Client: What chemical problem does this site on the small ribosomal subunit protein uS8c of Tetradesmus obliquus pose?

Consultant: It mixes hydrophobic side chains with charges, mostly positive, and exposed backbone. A binder has to cover the greasy parts without stranding polar groups. Nothing here comes from an assay: structures and effects on binding alike are model predictions.

Client: The target sequence is: MVNDTISDMLTRIRNASMVKKSTVLIPFTKMNQKIAQILEKEGFIQSFFLEEDSKMLVLKFKYRSKKTSNAKTKESCITNLKRISKPGLRIYTNSQDIPRVLGGAGILILSTSVGILTDREARALGVGGEILCSIW

The starting minibinder is: DEEEEEEQEEEIMEEMSKFFEKHGNTKDAQKIAARVLTMPNDEEEARRTFSSLKRKFKSPLLQELLDLLEEVYFQ

Computed backbone of the complex, before any changes:
């Protein structure tokens, strides 16, 4: 078992999206499932489901068409994923100081007293917490 | 590339960890860490972020931290 299951999830997503896979398998944790829910809701992945027999989350990637001068390519809807708070160094913020990612184009995922929230949701509720990761 | 960004992030995390061990986990240091670790990996945005933080946090100790983090980022 890995010591930082969130970092493992993000690494697996990053690697799979770089090679343009259609899906990625993530070992299930409640935290990883909540992160997957946010990724789906925010439009970074198409969908996910839990494979009950294997205890793996199956995330289906979302790609967008990118047209350059005379070429059509597909590009992942996830440009970057970054683990912020780590077991060796936890990073916290209050509601007034929650950073913005790319002026609001990206998101932060926070662990708060009221649950796992995006930076927008945390600001709206006036709560702070531990900054888990950023996505953009 | 992604390997260089991960090494840069690890160096920044290492310097923040050293700072917290030596000087404590203060609220101001947490604000600096949150801003630096969440900023986009773009030179113009990084320069704006460091400039903004240096204007906000005037203590000599925090200025020294910010100078070090900036050096690590732009190396």
């Amino acid at each position: 078992m890995v010591n930082d299951t969130i970092s493992d999830m993000l690494t697996r997503i990053r690697n799979a999206s770089m090679v343009k896979k259609s899906t990625v398998l993530i070992p299930f944790t409640k935290m990883n499932q909540k992160i997957a829910q946010i990724l789906e809701k925010e439009g970074f992945i198409q969908s996910f489901f839990l494979e009950e027999d294997s205890k793996m989350l199956v995330l289906k990637f979302k790609y967008r068409s990118k047209k350059t001068s005379n070429a059509k390519t597909k590009e992942s809807c996830i440009t970057n994923l970054k683990r912020i708070s780590k077991p060796g160094l936890r990073i916290y913020t209050n509601s007034q100081d929650i950073p913005r990612v790319l002026g609001g184009a990206g998101i932060l995922i926070l662990s708060t007293s009221v649950g796992i929230l995006t930076d927008r949701e945390a600001r709206a509720l006036g709560v702070g917490g531990e900054i888990l990761c950023s996505i953009w | 590339d992604e390997e260089e960004e991960e090494e840069q992030e690890e160096e920044i995390m290492e310097e923040m960890s050293k700072f917290f061990e030596k000087h404590g986990n203060t609220k101001d240091a947490q604000k600096i860490a949150a801003r630096v670790l969440t900023m986009p990996n773009d030179e113009e945005e990084a320069r704006r972020t460091f400039s903004s933080l240096k204007r906000k946090f005037k203590s000599p100790l925090l200025q020294e931290l910010l100078d070090l983090l900036e050096e690590v980022y732009f190396q």

How do they meet?

Consultant: Arg14, Met18 and all residues numbered from 80 up are the target's; the others we discuss are the binder's. Helix 1 runs past Arg14, Lys82, Lys86 and Leu89. Helix 2 meets Ile84, Ile91, Asp97 and Pro99. Each step is compared with the reference, the best design so far.

Client: What does the first step, E9H/M13Q, do?

Consultant: Predicted binding is much stronger, and this becomes the reference. In helix 1, Glu9 and Met13 only rest against the target. His9 and Gln13 keep that packing and add hydrogen bonds: both to the Arg83 backbone, and Gln13 also to the Ile84 backbone and Lys86. Satisfying exposed backbone plausibly explains the gain, though the two share the credit.

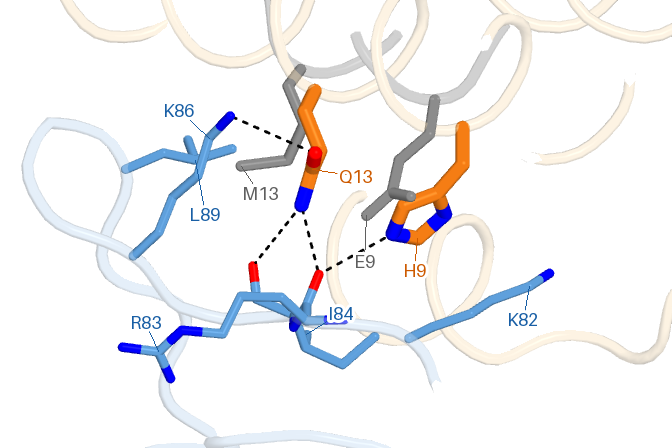
E9H/M13Q near target Lys82, Arg83, Ile84, Lys86 and Leu89, with old side chains gray, new ones orange and target residues blue. These views use one predicted model apiece and draw its polar contacts as dashes; the text follows the consensus of the predictions, so the two can differ.

Client: And M16Y/F20Y, further along helix 1?

Consultant: Computed binding goes down. Tyr16 adds Ile91 to methionine's Leu89 contact, but Tyr20 loses phenylalanine's hold on Ile91, and Gln13 lets go of Lys86 and Leu89. The bulkier pair may unsettle the helix's fit.

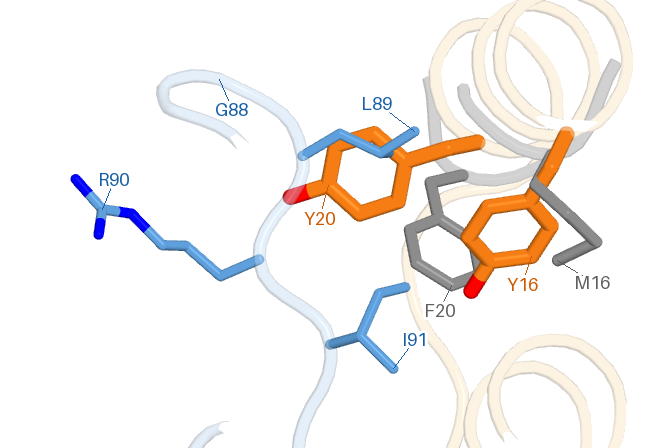
M16Y/F20Y beside target Leu89 and Ile91.

Client: What about S17K/K31E?

Consultant: Predicted binding is about the same, so the reference stays. Lys17 gives up serine's hydrogen bond to the Gly88 backbone, and Glu31 replaces a salt bridge to Asp97 with like charges side by side. Either neither bond matters much, or new packing on Tyr92 and Pro99 compensates.

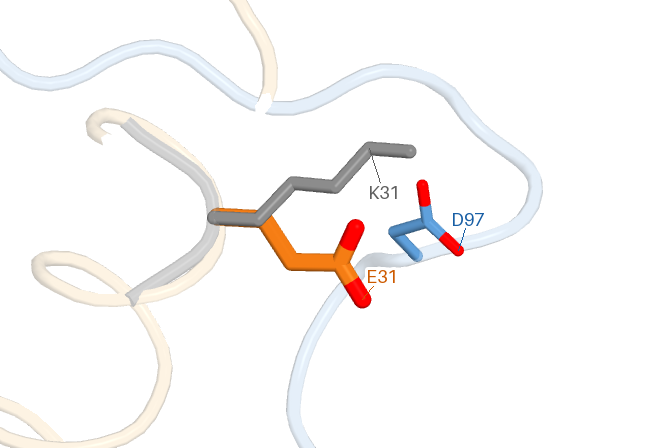
K31E beside target Asp97.

Client: Next is E5H/H9L/Q30S/R35P.

Consultant: That brings a large predicted loss. Leu9 still lies against Lys82, but its side chain cannot hydrogen-bond to Arg83. Ser30 keeps glutamine's bond to the Tyr92 backbone and loses the one to Arg90. Positions 5 and 35 have little contact either way, though proline could distort helix 2. The blame cannot be divided.

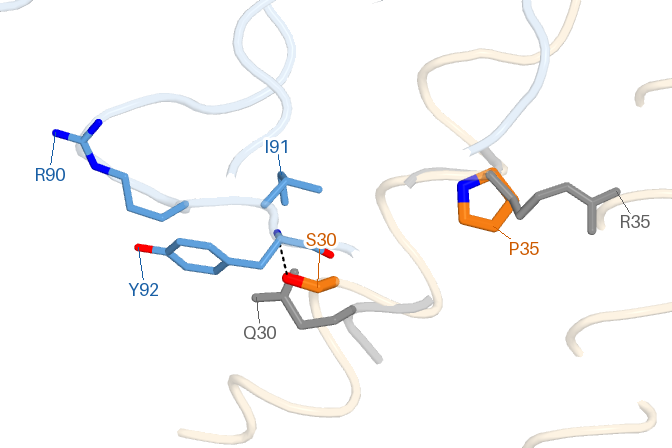
Q30S/R35P with target Arg90, Ile91 and Tyr92.

Client: How does E2L/H9M/Q30W fare?

Consultant: It is predicted to bind worse. Position 2 remains peripheral, while Met9 loses the Arg83 bond. Trp30 bonds to the Arg90 backbone but merely leans on Tyr92, and Phe20 and Leu37 both leave Ile91. Hydrophobic bulk seems a poor trade for those backbone bonds.

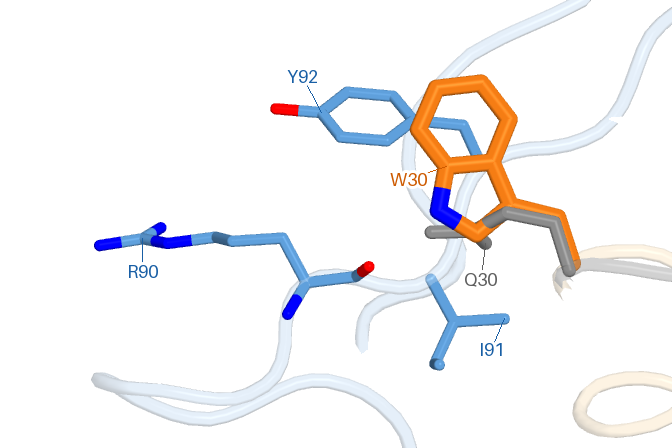
Q30W beside target Arg90, Ile91 and Tyr92.

Client: Then E2M/Q13E/F20V/K31H?

Consultant: Predicted binding is weaker. Glu13 forms a salt bridge with Lys86 but loses both backbone bonds, which fits a carboxylate lacking glutamine's hydrogen-bond donor. The smaller Val20 no longer reaches Ile91. Met2 gains packing around Arg14 and Met18, and His31 swaps the Asp97 salt bridge for a hydrogen bond, but these apparently do not make up the difference.

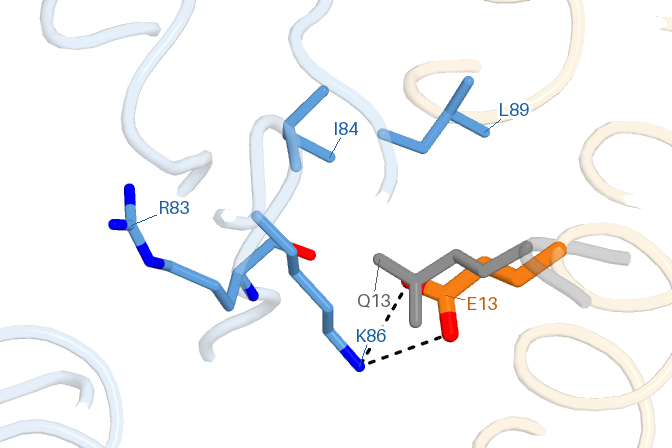
Q13E among target Arg83, Ile84, Lys86 and Leu89.

Client: What happens with S17Y/A34V/R35F/L37A?

Consultant: Computed binding falls sharply, with no reliable placement of the binder, so there are no new contacts to read. In the reference, Leu37 of helix 2 sits against Ile84 and Ile91, which alanine is probably too short to cover. The larger residues at 17 and 34 might also crowd the interface.

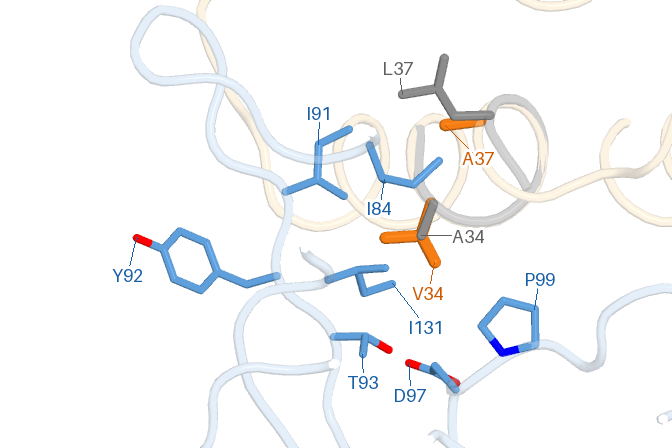
A34V/L37A near target Ile84, Ile91, Pro99 and Ile131.

Client: And E5A/S17A/T38I/M39A?

Consultant: There is essentially no predicted change, and none is carried forward. Ile38 touches Ile84, Pro99 and Leu108, just as threonine does. Ala17 drops the Gly88 bond, Ala39 gains a bond to Lys82 through its own backbone, and Ala5 stays clear of the target. Gains and losses may cancel.

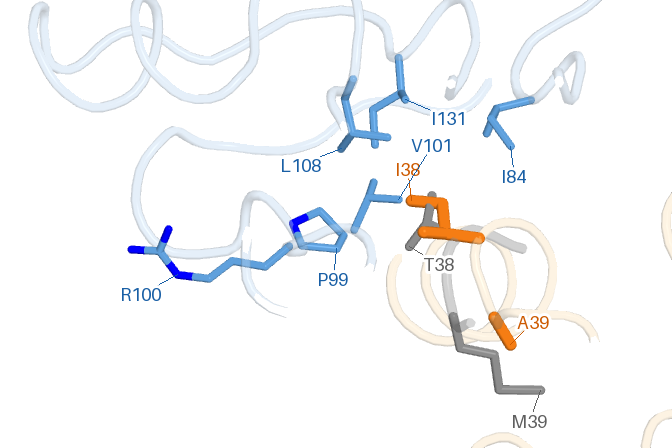
T38I/M39A near target Ile84, Pro99 and Leu108.

Client: What of S17P/F20Y/L37A?

Consultant: Predicted binding is far weaker, and the complex is too uncertain to interpret. The substitutions alter both residues that cover Ile91 in the reference, Phe20 and Leu37, and put a proline inside helix 1. Any of them could contribute.

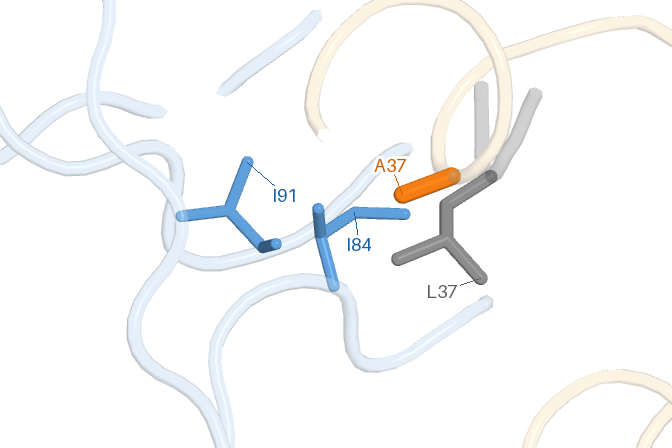
L37A beside target Ile84 and Ile91.

Client: And M16Y/R35F/L37A?

Consultant: The predicted loss is large, again without a dependable binding arrangement. L37A is common to all three such cases, which suggests that leucine's packing on Ile84 and Ile91 anchors the binder, although it is never changed alone.

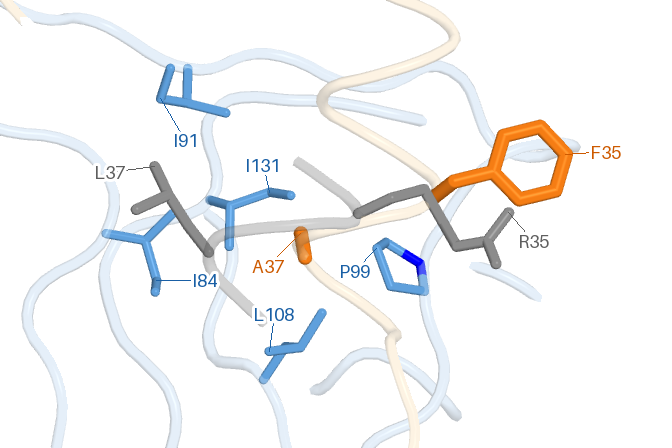
L37A/R35F laid onto the earlier design's pose, near target Ile84, Ile91 and Pro99.

Client: Now E11R/K27R/K31Q/T38I?

Consultant: Computed binding goes up, making this the new reference. In helix 2, Arg27 reaches Asp97 for a salt bridge where lysine had no lasting contact, while Gln31 trades its predecessor's bridge for a hydrogen bond. Ile38 keeps Ile84 and Pro99 and exchanges Leu108 for Val101. Position 11 stays off the interface. T38I was part of a neutral step earlier, so the new pairing with Asp97 is a plausible, unproven source of the gain.

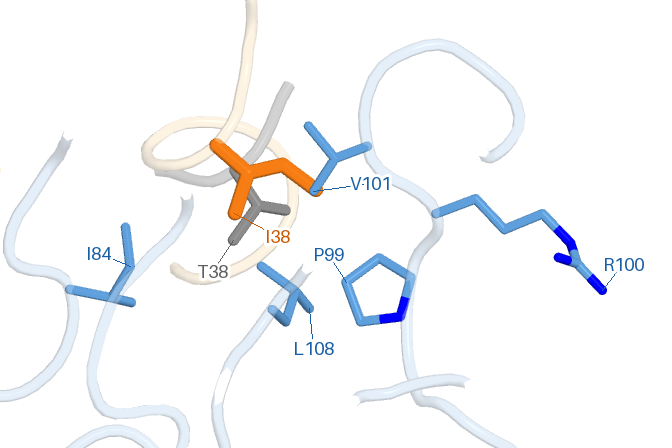
T38I among target Ile84, Pro99, Val101 and Leu108.

Client: What follows from E2R/E6L/Q13E/A34E?

Consultant: The design is predicted to bind much worse. Glu13 again gains the Lys86 salt bridge at the expense of backbone bonding, here to Arg83. Glu34 hydrogen-bonds to Thr93 but presses a charge against Pro99 and Ile131, which alanine only grazes; shedding water there is probably costly. Leu6 replaces the Arg14 salt bridge with packing, and position 2 still touches Met18.

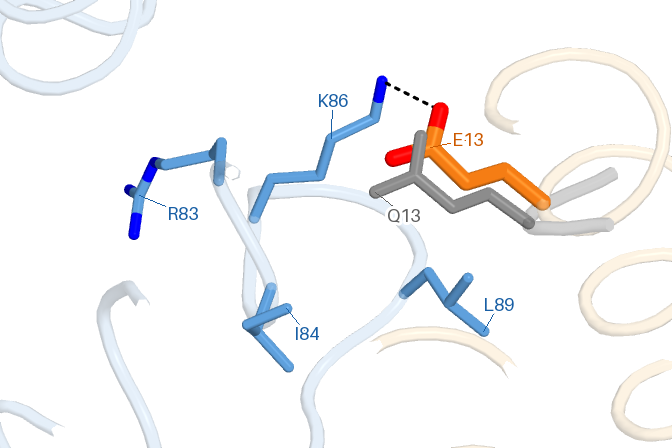
Q13E with target Arg83, Ile84, Lys86 and Leu89.

Client: How about E2T/E6W/L37D?

Consultant: Predicted binding drops steeply, and no trustworthy complex emerges. Aspartate would put a charge where Leu37 meets hydrophobic Ile84, consistent with the anchor idea. Losing the contacts of Glu2 with Met18 and Glu6 with Arg14 could also matter.

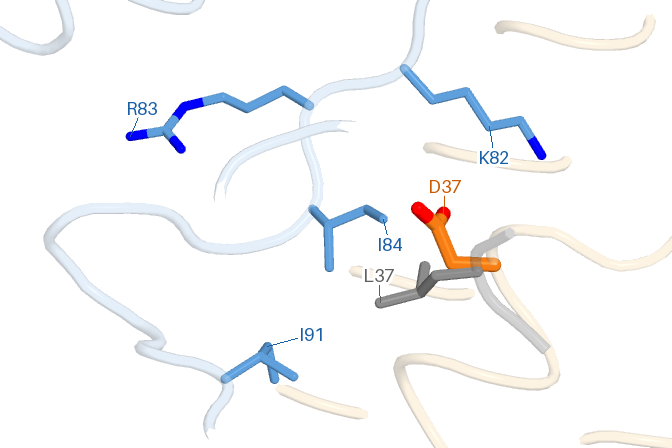
L37D near target Ile84 and Ile91.

Client: And E6L/M16I/S17A?

Consultant: This gives a predicted gain and becomes the reference. Ile16 takes over methionine's contact with Leu89, and Ala17 gives up the Gly88 bond to nestle against Leu89 too. Leu6 lies along Arg14 instead of pairing with its charge, and Leu37 regains Ile91. A more hydrophobic helix 1 face may help, but E6L and S17A also appear in steps without a gain, so context seems important.

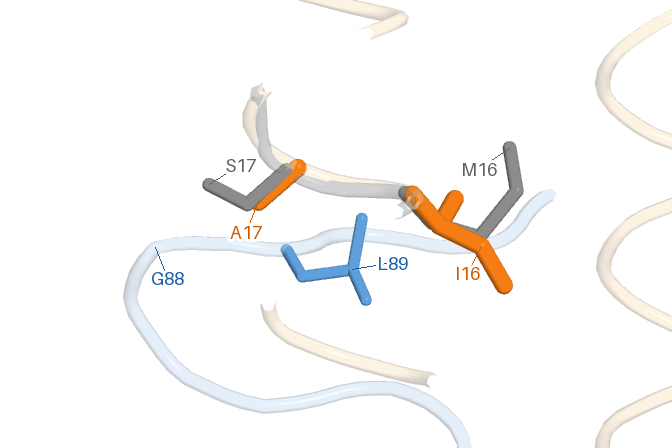
M16I/S17A beside target Gly88 and Leu89.

Client: What does Q30V/Q31Y do?

Consultant: Computed binding goes down a long way. Val30 loses the hydrogen bond to the Tyr92 backbone and hardly reaches the target, while Tyr31 rests on Asp97 as glutamine does. Ala17 and Phe20 also slip off Leu89 and Ile91, respectively. The lost backbone bond is the likelier cause.

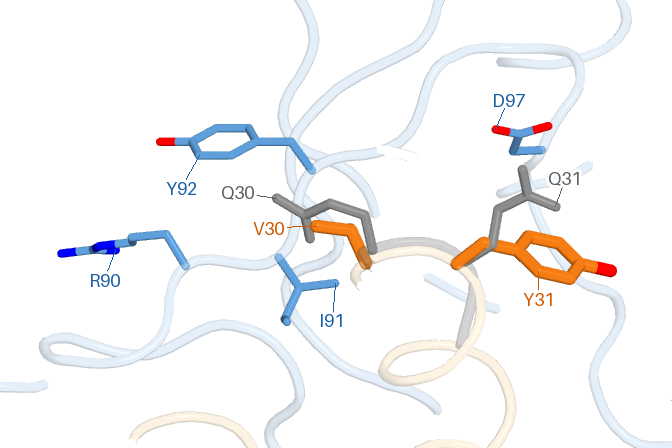
Q30V/Q31Y near target Ile91, Tyr92 and Asp97.

Client: And E2R/Q13M?

Consultant: Predicted binding is weaker, so the reference stands. Met13 keeps the packing on Lys86 and Leu89 but forfeits all of glutamine's hydrogen bonds. Arg2 loses glutamate's salt bridge with Arg14 and touches Met18 instead. Both changes could hurt, despite a new bridge from Glu10 to Lys86.

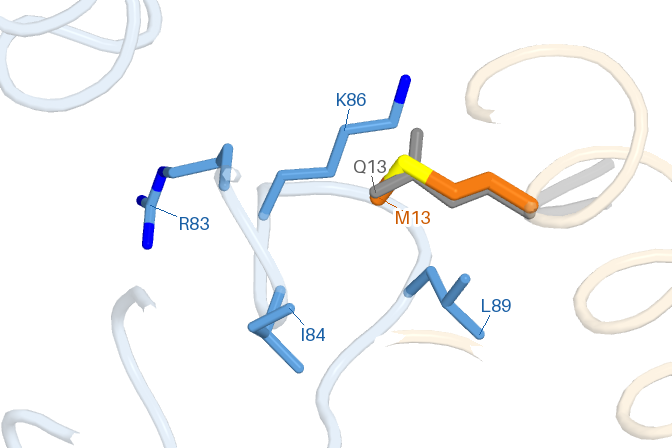
Q13M among target Arg83, Ile84, Lys86 and Leu89.

Client: Which design is best overall?

Consultant: The one combining E9H/M13Q, E11R/K27R/K31Q/T38I and E6L/M16I/S17A. It is predicted to bind far better than the start, with a confidently modelled interface.

Its sequence is: DEEEELEQHERIQEEIAKFFEKHGNTRDAQQIAARVLIMPNDEEEARRTFSSLKRKFKSPLLQELLDLLEEVYFQ

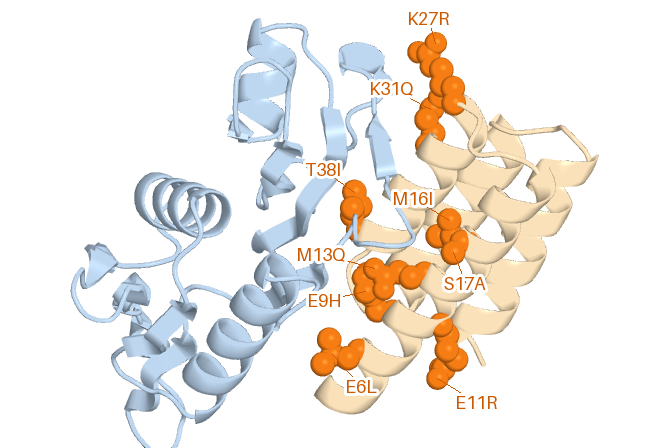
The final complex, with the target pale blue, the binder pale orange and side chains that differ from the start as orange spheres.

Client: So what does this target want from a binder?

Consultant: The predictions favor hydrophobic packing flanked by hydrogen bonds to the target's backbone. Leu37 and Ile38 cover Ile84, Ile91 and Pro99, while Ile16, Ala17 and Phe20 gather around Leu89. His9, Gln13 and Gln30 supply polar side chains for the backbone of Arg83, Ile84 and Tyr92. At the edges, Arg27 pairs with Asp97 and Glu2 with Arg14, though such salt bridges seem more negotiable.

Since substitutions always come in groups, the warnings are inferences. The predictions argue against a small or charged residue at 37, hydrophobic replacements at 9, 13 or 30, and giving up Phe20. They also disfavor prolines within the helices, a charge at 34, and glutamate at 13, even with Lys86 beside it.